# Substitutions in a minibinder against a hemerythrin-like domain-containing protein

The target was a hemerythrin-like domain-containing protein from Gammaproteobacteria.

Target sequence: MIPLDTLKQQHQEIDELINVLSLLIPDEKARKSHIVEGLLKDLAKKVGDHLALEDDTLYKELLVHPDPELQRTARNFLSGSHELRRLFTDYVQHACKPNSKSKECEAFVKESQDLFEMLEKRIKFEESKFYPLAEKA

Starting binder sequence: SDEIEELLEQINELIEEVEERLERGYNEEDKQVLSLLIVLRRFFRDRDGDDYEAAYNIYQIAADIYEKVIDEEEEEEEE

Backbone model:
């Protein structure tokens, strides 16, 4: 059974964190705070848990589905899932820390914007295209 | 301390105001303010306000957004 309602709820939680972080990261004091550090760890955990649930449920069924369009779509999303997991691991490792004074903190703002846009686009595509195909399968 | 308790009271009061506004109609800035304040309230519950300066700074970010919403509505009513 593919838990589409749970997957969509996880999307909402990720969206809410992204929206909050997008308001805070541009502010230098906020981005260096322990509050934002905790939110980033929470985001990383929610994204990881979401991708793991998709791996354990959605992809297992669709990669062997007799409809070739569903198989191709699942393979494309699985490839994207691996890349996204890698990008988040790197992003969290290089996050601006309390007491950081380097130019790396300025680059972190742009990196965050790019990563959040990628997440938003993936979430929208999953809900508009991928999940409806999986529901019909 | 008294400063932490005062900030938490300010947070709770603004949450109530924004929640009442959202019941009357969705506004993106009201949602942004509410989301920031809920994060702050969770922070105080879990950590008892150890990082007051950062919490006050984030409260001010939320308050600034809210003030812009209120100012824009007052300008529209004057028209």
């Amino acid at each position: 059974m593919i838990p589409l309602d749970t997957l969509k709820q996880q999307h909402q939680e990720i969206d809410e964190l992204i929206n909050v972080l997008s308001l805070l990261i541009p502010d230098e004091k906020a981005r260096k705070s322990h509050i934002v550090e905790g939110l980033l760890k929470d985001l990383a955990k929610k994204v990881g848990d979401h991708l793991a649930l998709e791996d354990d449920t959605l992809y297992k069924e669709l990669l062997v589905h007799p409809d070739p369009e569903l198989q191709r779509t699942a393979r494309n999303f699985l490839s994207g899932s691996h890349e996204l997991r890698r990008l988040f691991t790197d992003y969290v490792q290089h996050a601006c820390k309390p007491n950081s004074k380097s130019k790396e903190c300025e680059a972190f703002v742009k990196e965050s914007q790019d990563l959040f846009e990628m997440l938003e686009k993936r979430i929208k595509f999953e809900e508009s295209k991928f999940y409806p195909l999986a529901e019909k399968a | 301390s008294d400063e932490i308790e005062e900030l938490l009271e300010q947070i709770n009061e603004l949450i109530e105001e924004v929640e009442e506004r959202l019941e009357r109609g969705y506004n993106e800035e009201d949602k942004q303010v509410l989301s920031l304040l809920i994060v702050l309230r969770r922070f105080f519950r879990d950590r008892d306000g150890d990082d007051y300066e950062a919490a006050y700074n984030i409260y001010q970010i939320a308050a600034d957004i809210y003030e812009k919403v209120i100012d824009e509505e007052e300008e529209e009513e004057e028209e």

All structures and effects on binding described here were computed, and none was measured.

## Position 57 and the face of helix 2

The binder bearing N to F at position 57 was predicted to bind less well than the starting design, which served as the first baseline. In binder helix 3, N57 had hydrogen bonded to target D27 and rested against K29. The phenyl ring lay against target K29 and A30 but could not form that bond, and binder I61 also lost contact with D27. A new salt bridge from binder R42 to target E16 apparently did not compensate.

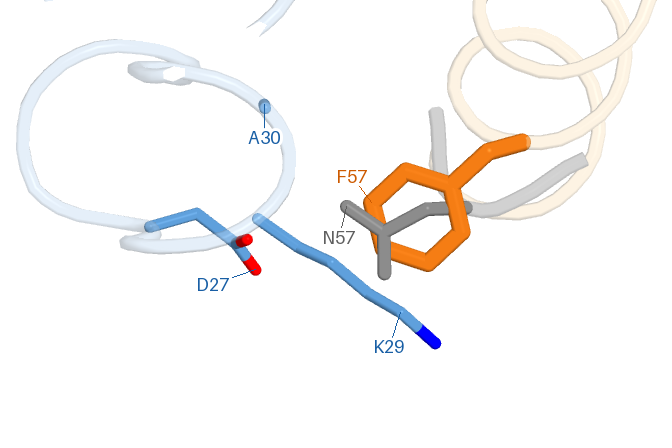
N to F at binder position 57 near target D27, K29 and A30, with the old side chain in gray, the new one in orange and target residues in blue. Each close-up shows one of several predicted models, with close polar atoms joined by dashes; the text follows the consensus of the predictions, so the two can differ.

Substituting L to Y at position 36 lowered predicted affinity sharply. L36, in binder helix 2, had packed against target L23 and L24. The mutant could not be placed reliably on the target, so any explanation is tentative, but a larger ring with a hydroxyl may have fitted this leucine patch poorly.

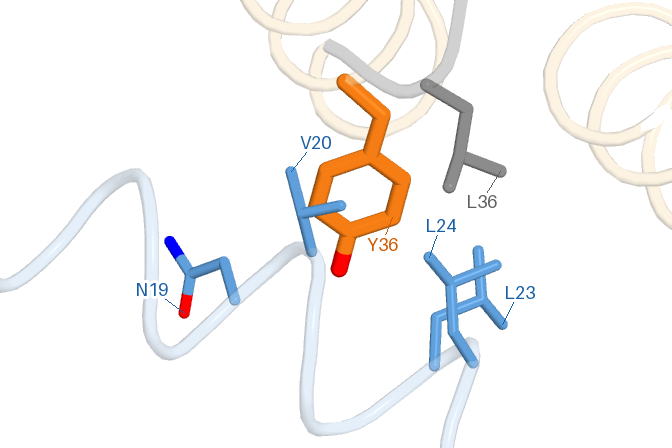
L to Y at binder position 36, with target N19, V20, L23 and L24.

When S to F at position 35 was introduced, modelled binding weakened. The small serine in helix 2 had only grazed target V20, whereas phenylalanine reached E16, L17 and V20. Binder Q32 and L36 both lost target L23, however, and binder V39 lost target V20. The ring seemed to gain its contacts at its neighbours' expense.

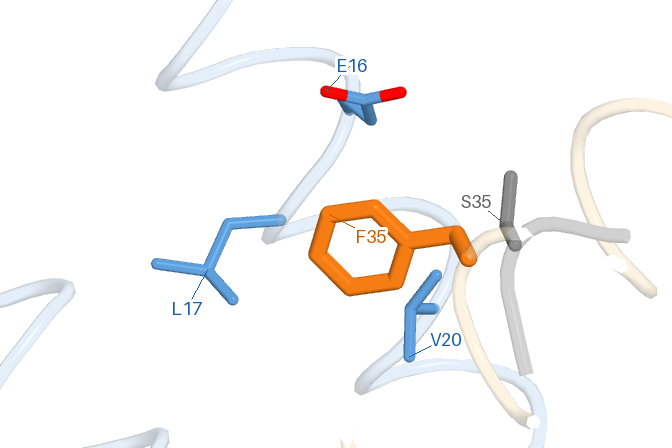
S to F at binder position 35, beside target E16, L17 and V20.

The mutant with N to H at position 57 was predicted to hold the target better than the baseline. Histidine kept the hydrogen bond to target D27 and the contact with K29, and added packing against D27. Elsewhere, binder F43 gained target G38 while binder L36 lost L23. Unlike phenylalanine, histidine offered a ring that could also hydrogen bond, which probably suited the aspartate. This mutant became the baseline.

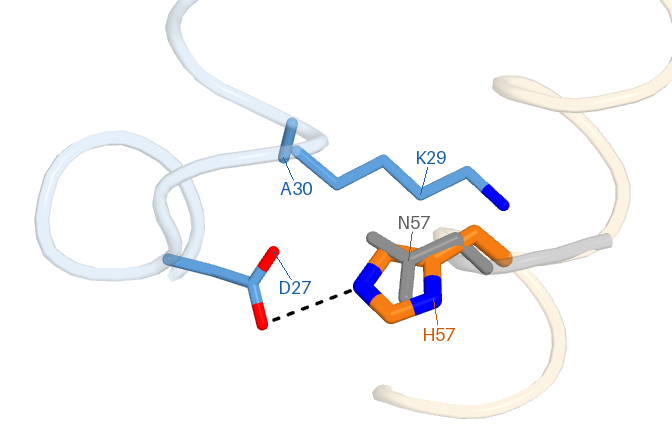
N to H at binder position 57, with target D27, K29 and A30.

## The loop at position 51 and the flanking helices

Together, S to D at position 35, D to E at position 51 and A to M at position 54 reduced computed affinity. Binder D35 hydrogen bonded to target N19 but sat near the like charge of E16. In the binder loop, E51 lacked the hydrogen bond that D51 had made to the backbone of target H34. Binder M54 reached target K29, A30 and S33, while binder I58 lost A30. The separate effects could not be told apart here.

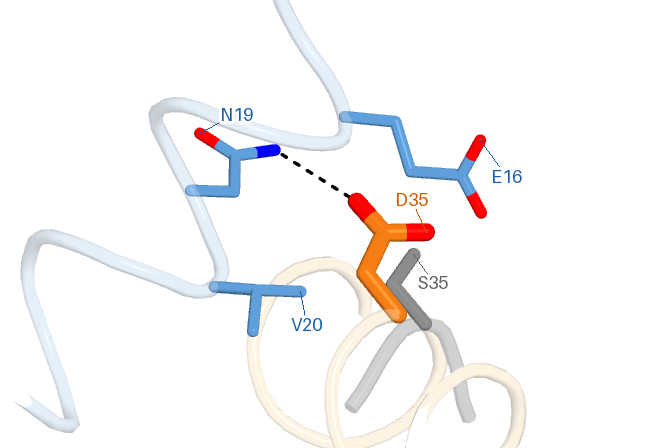
S to D at binder position 35, near target E16, N19 and V20.

When D to E at position 51 was introduced alone, predicted binding was weakened. Glutamate lay against target H34 and I35, but the hydrogen bond to the H34 backbone was again missing. The extra methylene probably put the carboxylate out of position, a cost that may also have affected the previous mutant.

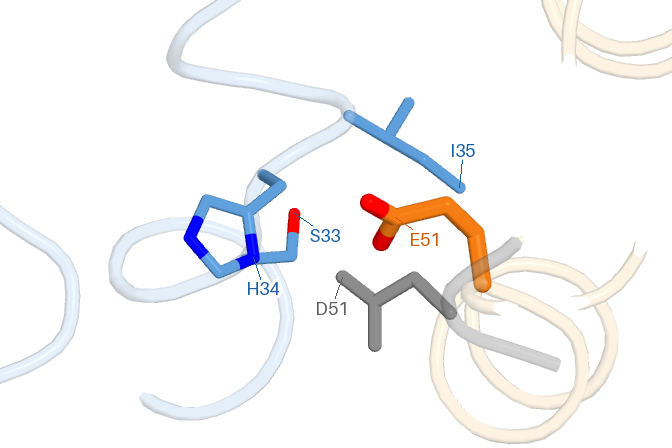
D to E at binder position 51, with target S33, H34 and I35.

The binder carrying R to F at position 42, D to E at position 51 and I to M at position 58 was expected to bind far worse than the baseline. Neither side chain at position 42 engaged the target consistently. Binder E51 lost target H34 entirely and touched only I35, while binder M58 kept the isoleucine's partners, target L24, A30 and I35. The lost loop bond may have contributed, but the contacts did not explain so large a drop.

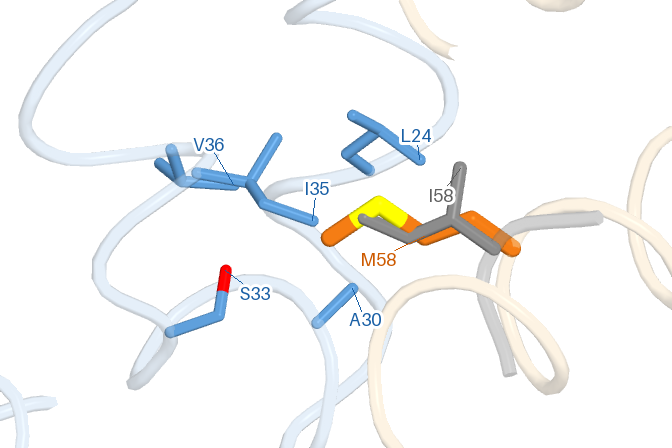
I to M at binder position 58, among target L24, A30, S33, I35 and V36.

Combining L to D at position 36, F to L at position 43 and E to Q at position 53 cut predicted affinity steeply. Binder L36 had contacted target L24, binder F43 had covered target H34, I35 and G38, and binder E53 had only brushed target K29. No dependable bound arrangement emerged for the mutant. A charge facing the leucine patch was a plausible cause, although it was never tested alone.

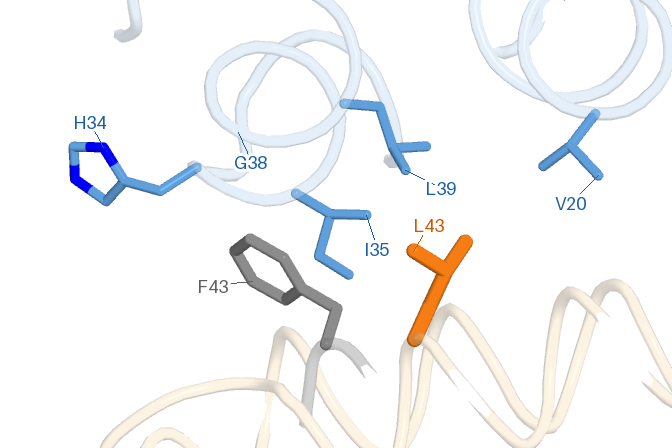
F to L at binder position 43, with target V20, H34, I35, G38 and L39.

With V to I at position 39, D to S at position 51 and I to L at position 65, modelled binding was greatly weakened. Binder I39 retained target V20 and L39 but lost E16, and binder L65 met target L23 as isoleucine had. Binder S51 made no lasting contact, so the bond to target H34 was absent once more, though its share of the loss was uncertain.

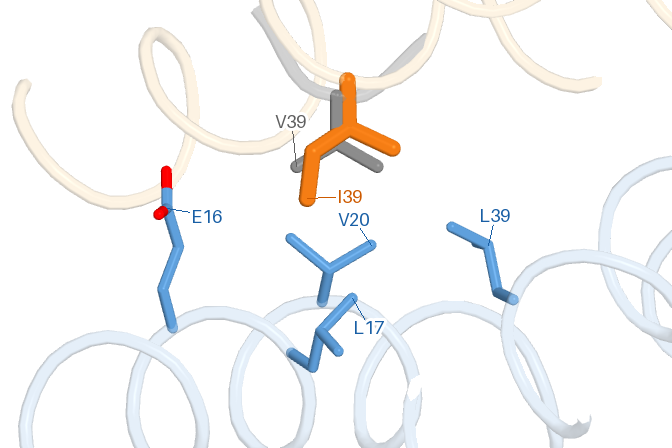
V to I at binder position 39, near target E16, L17, V20 and L39.

The mutant bearing A to H at position 55 was predicted to bind less tightly than the baseline. In helix 3, histidine pressed against target I35, which alanine had scarcely reached. Salt bridges appeared from binder R42 to target E16 and from binder R47 to target D42, but binder V39 lost target L39. The bulkier, polar ring may have shifted the binder off its hydrophobic contacts.

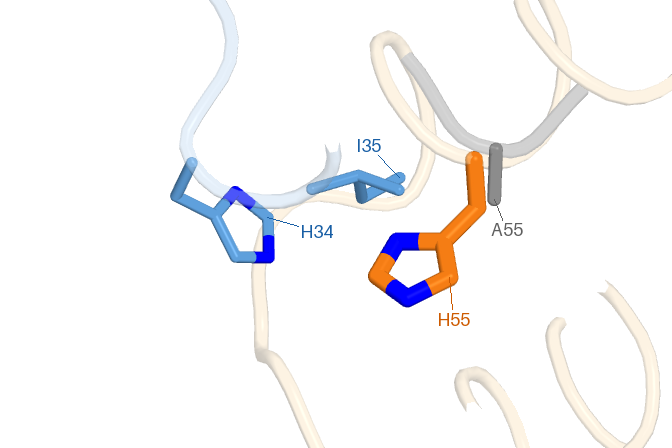
A to H at binder position 55, beside target H34 and I35.

Substituting E to D at position 53 left computed affinity about the same. Binder E53 had made only a glancing contact with target K29, and the shorter aspartate made no steady one, so there was probably little to lose. The substitution was not kept.

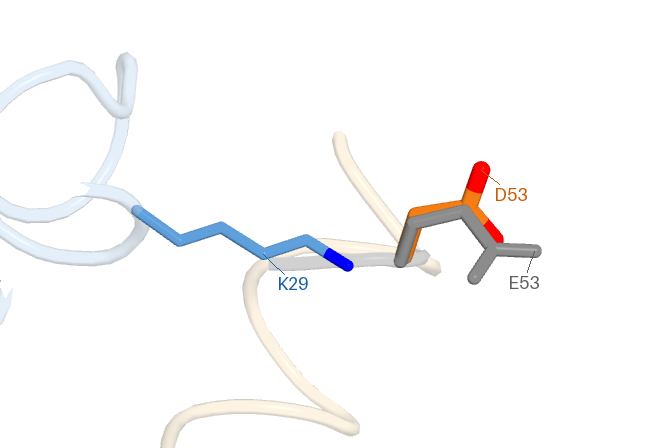
E to D at binder position 53, with target K29.

## Helix 2 and the surface around target L23

When L to Y at position 36 was introduced again, now alongside H57, predicted binding fell far below the baseline. Tyrosine contacted target V20, L23 and L24, where leucine had contacted only L24. Binder V39 lost target L39, however, and binder D51 no longer packed against target H34. Despite a new salt bridge from binder R47 to target D42, the ring seemed to disturb the wider fit.

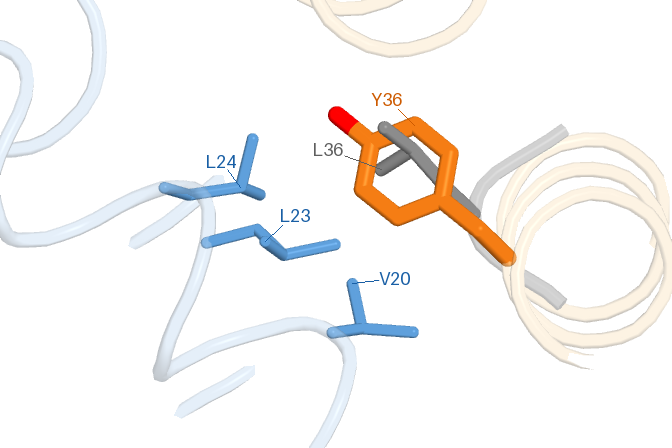
L to Y at binder position 36, against target V20, L23 and L24.

The binder bearing Q to R at position 32, S to D at position 35 and V to W at position 39 was predicted to bind better than the baseline. Binder R32 lay along target N19 and L23, where glutamine had barely reached L23. Binder D35 hydrogen bonded to target N19 and packed against E16. Binder W39 gave up target E16 but spanned V20, I35 and L39, a hydrophobic surface plausibly suited to a broad indole.

Binder L36 also regained target L23, although packing against target H34, G38 and A30 diminished. No single substitution could be credited, and all three were carried into the new baseline.

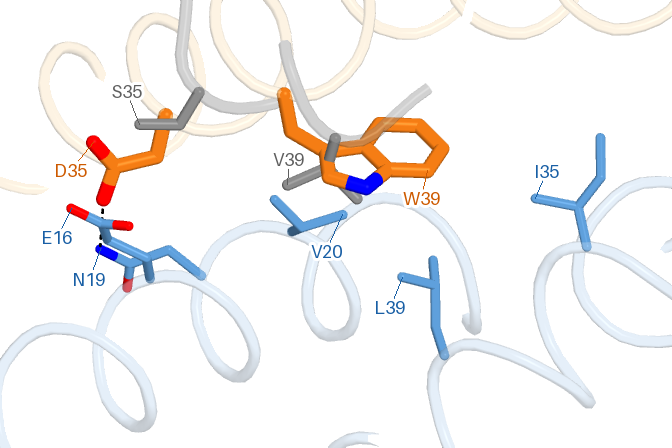
V to W at binder position 39 and S to D at position 35, with target E16, N19, V20, I35 and L39.

The combination of V to I at position 33, A to P at position 54 and I to A at position 61 lowered expected affinity. Binder I33 only skimmed target L23, as valine had. Binder P54 gained contact with target I35, but proline can distort a helix. Binder A61 lost most of the isoleucine's contact with target D27. Either change in helix 3 could have been responsible.

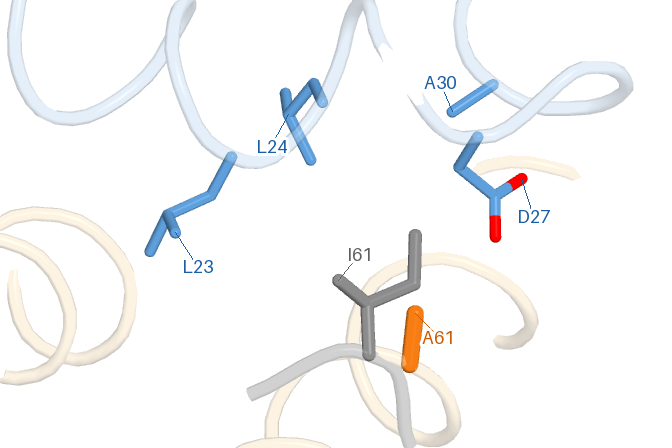
I to A at binder position 61, near target L23, L24, D27 and A30.

When V to A at position 33 was introduced, modelled binding was much weaker. Binder V33 had hardly touched target L23, yet with alanine both binder R32 and D35 lost target N19, including the hydrogen bond. New contacts with target I35 and a salt bridge from binder E53 to target K29 did not make up for this. Valine may have helped hold helix 2 in position.

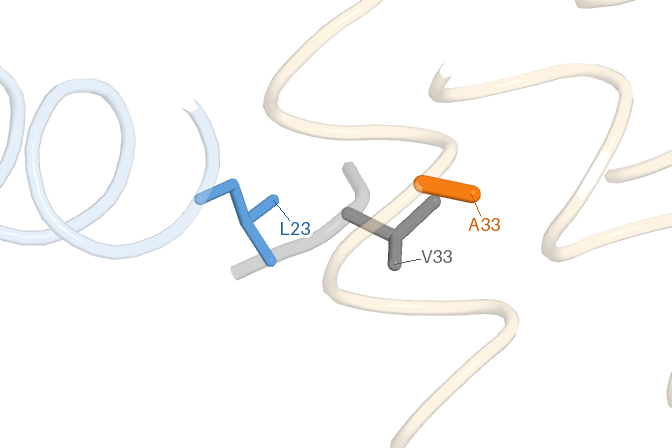
V to A at binder position 33, with target L23.

The mutant with K to R at position 31, R to F at position 32 and W to Q at position 39 was predicted to bind far worse than the baseline. Binder R31 lost lysine's faint contact with target N19, while binder F32 kept N19 and L23. Binder Q39 exchanged target I35 for L17, placing a polar amide against V20 and L39. Binder D35 also sat near the like charge of target E16. Losing the indole was a likely contributor, but was not isolated.

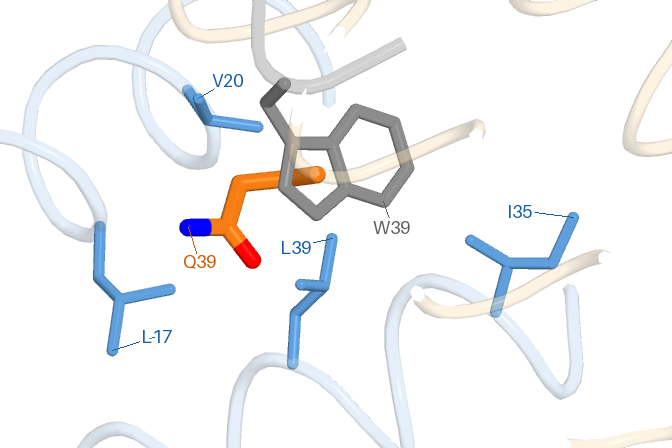
W to Q at binder position 39, among target L17, V20, I35 and L39.

Together, E to A at position 20, R to Q at position 32 and F to Y at position 43 left predicted affinity essentially unchanged. Position 20, in binder helix 1, had no steady target contact either way. Binder Q32 still met target N19 and L23, and binder Y43 still met target I35, suggesting that arginine's charge was dispensable. These substitutions were not carried forward.

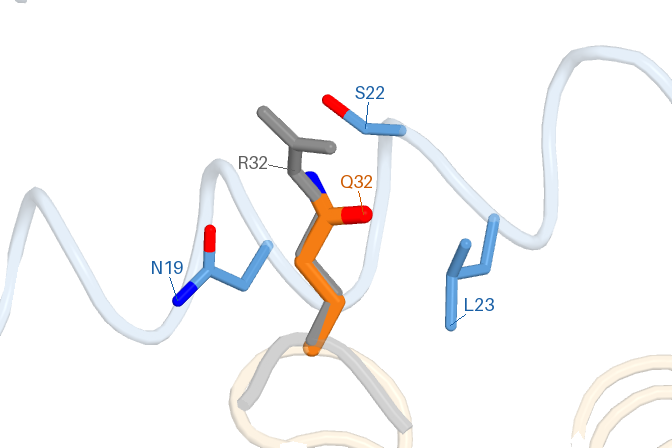
R to Q at binder position 32, with target N19, S22 and L23.

## The interface as a whole

The best design carried R32, D35, W39 and H57. It had a confidently modelled interface and was predicted to bind far better than the starting binder.

Final binder sequence: SDEIEELLEQINELIEEVEERLERGYNEEDKRVLDLLIWLRRFFRDRDGDDYEAAYHIYQIAADIYEKVIDEEEEEEEE

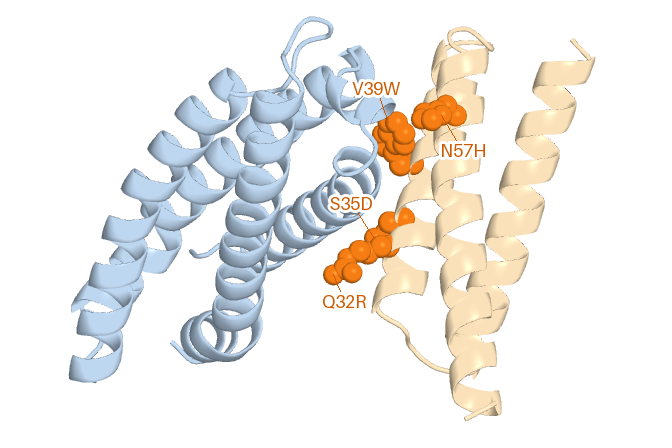
The final complex, with the target in pale blue, the binder in pale orange and side chains that differ from the start as orange spheres.

The predictions favored hydrophobic coverage of target V20, L23, L24, I35 and L39. The binder supplied this through leucine at position 36, tryptophan at 39, an aromatic ring at 43 and isoleucine at 58 and 65. Around that core, they favored histidine at binder position 57, hydrogen bonding to target D27, with binder I61 packed alongside. Target N19 was met by binder D35 and a long polar side chain at position 32, though support for D35 and W39 came only from a combined mutant.

The predictions also favored keeping binder V33 and D51. They disfavored tyrosine at binder position 36, phenylalanine at 35 or 57 and histidine at 55, each of which could make new contacts while displacing existing ones.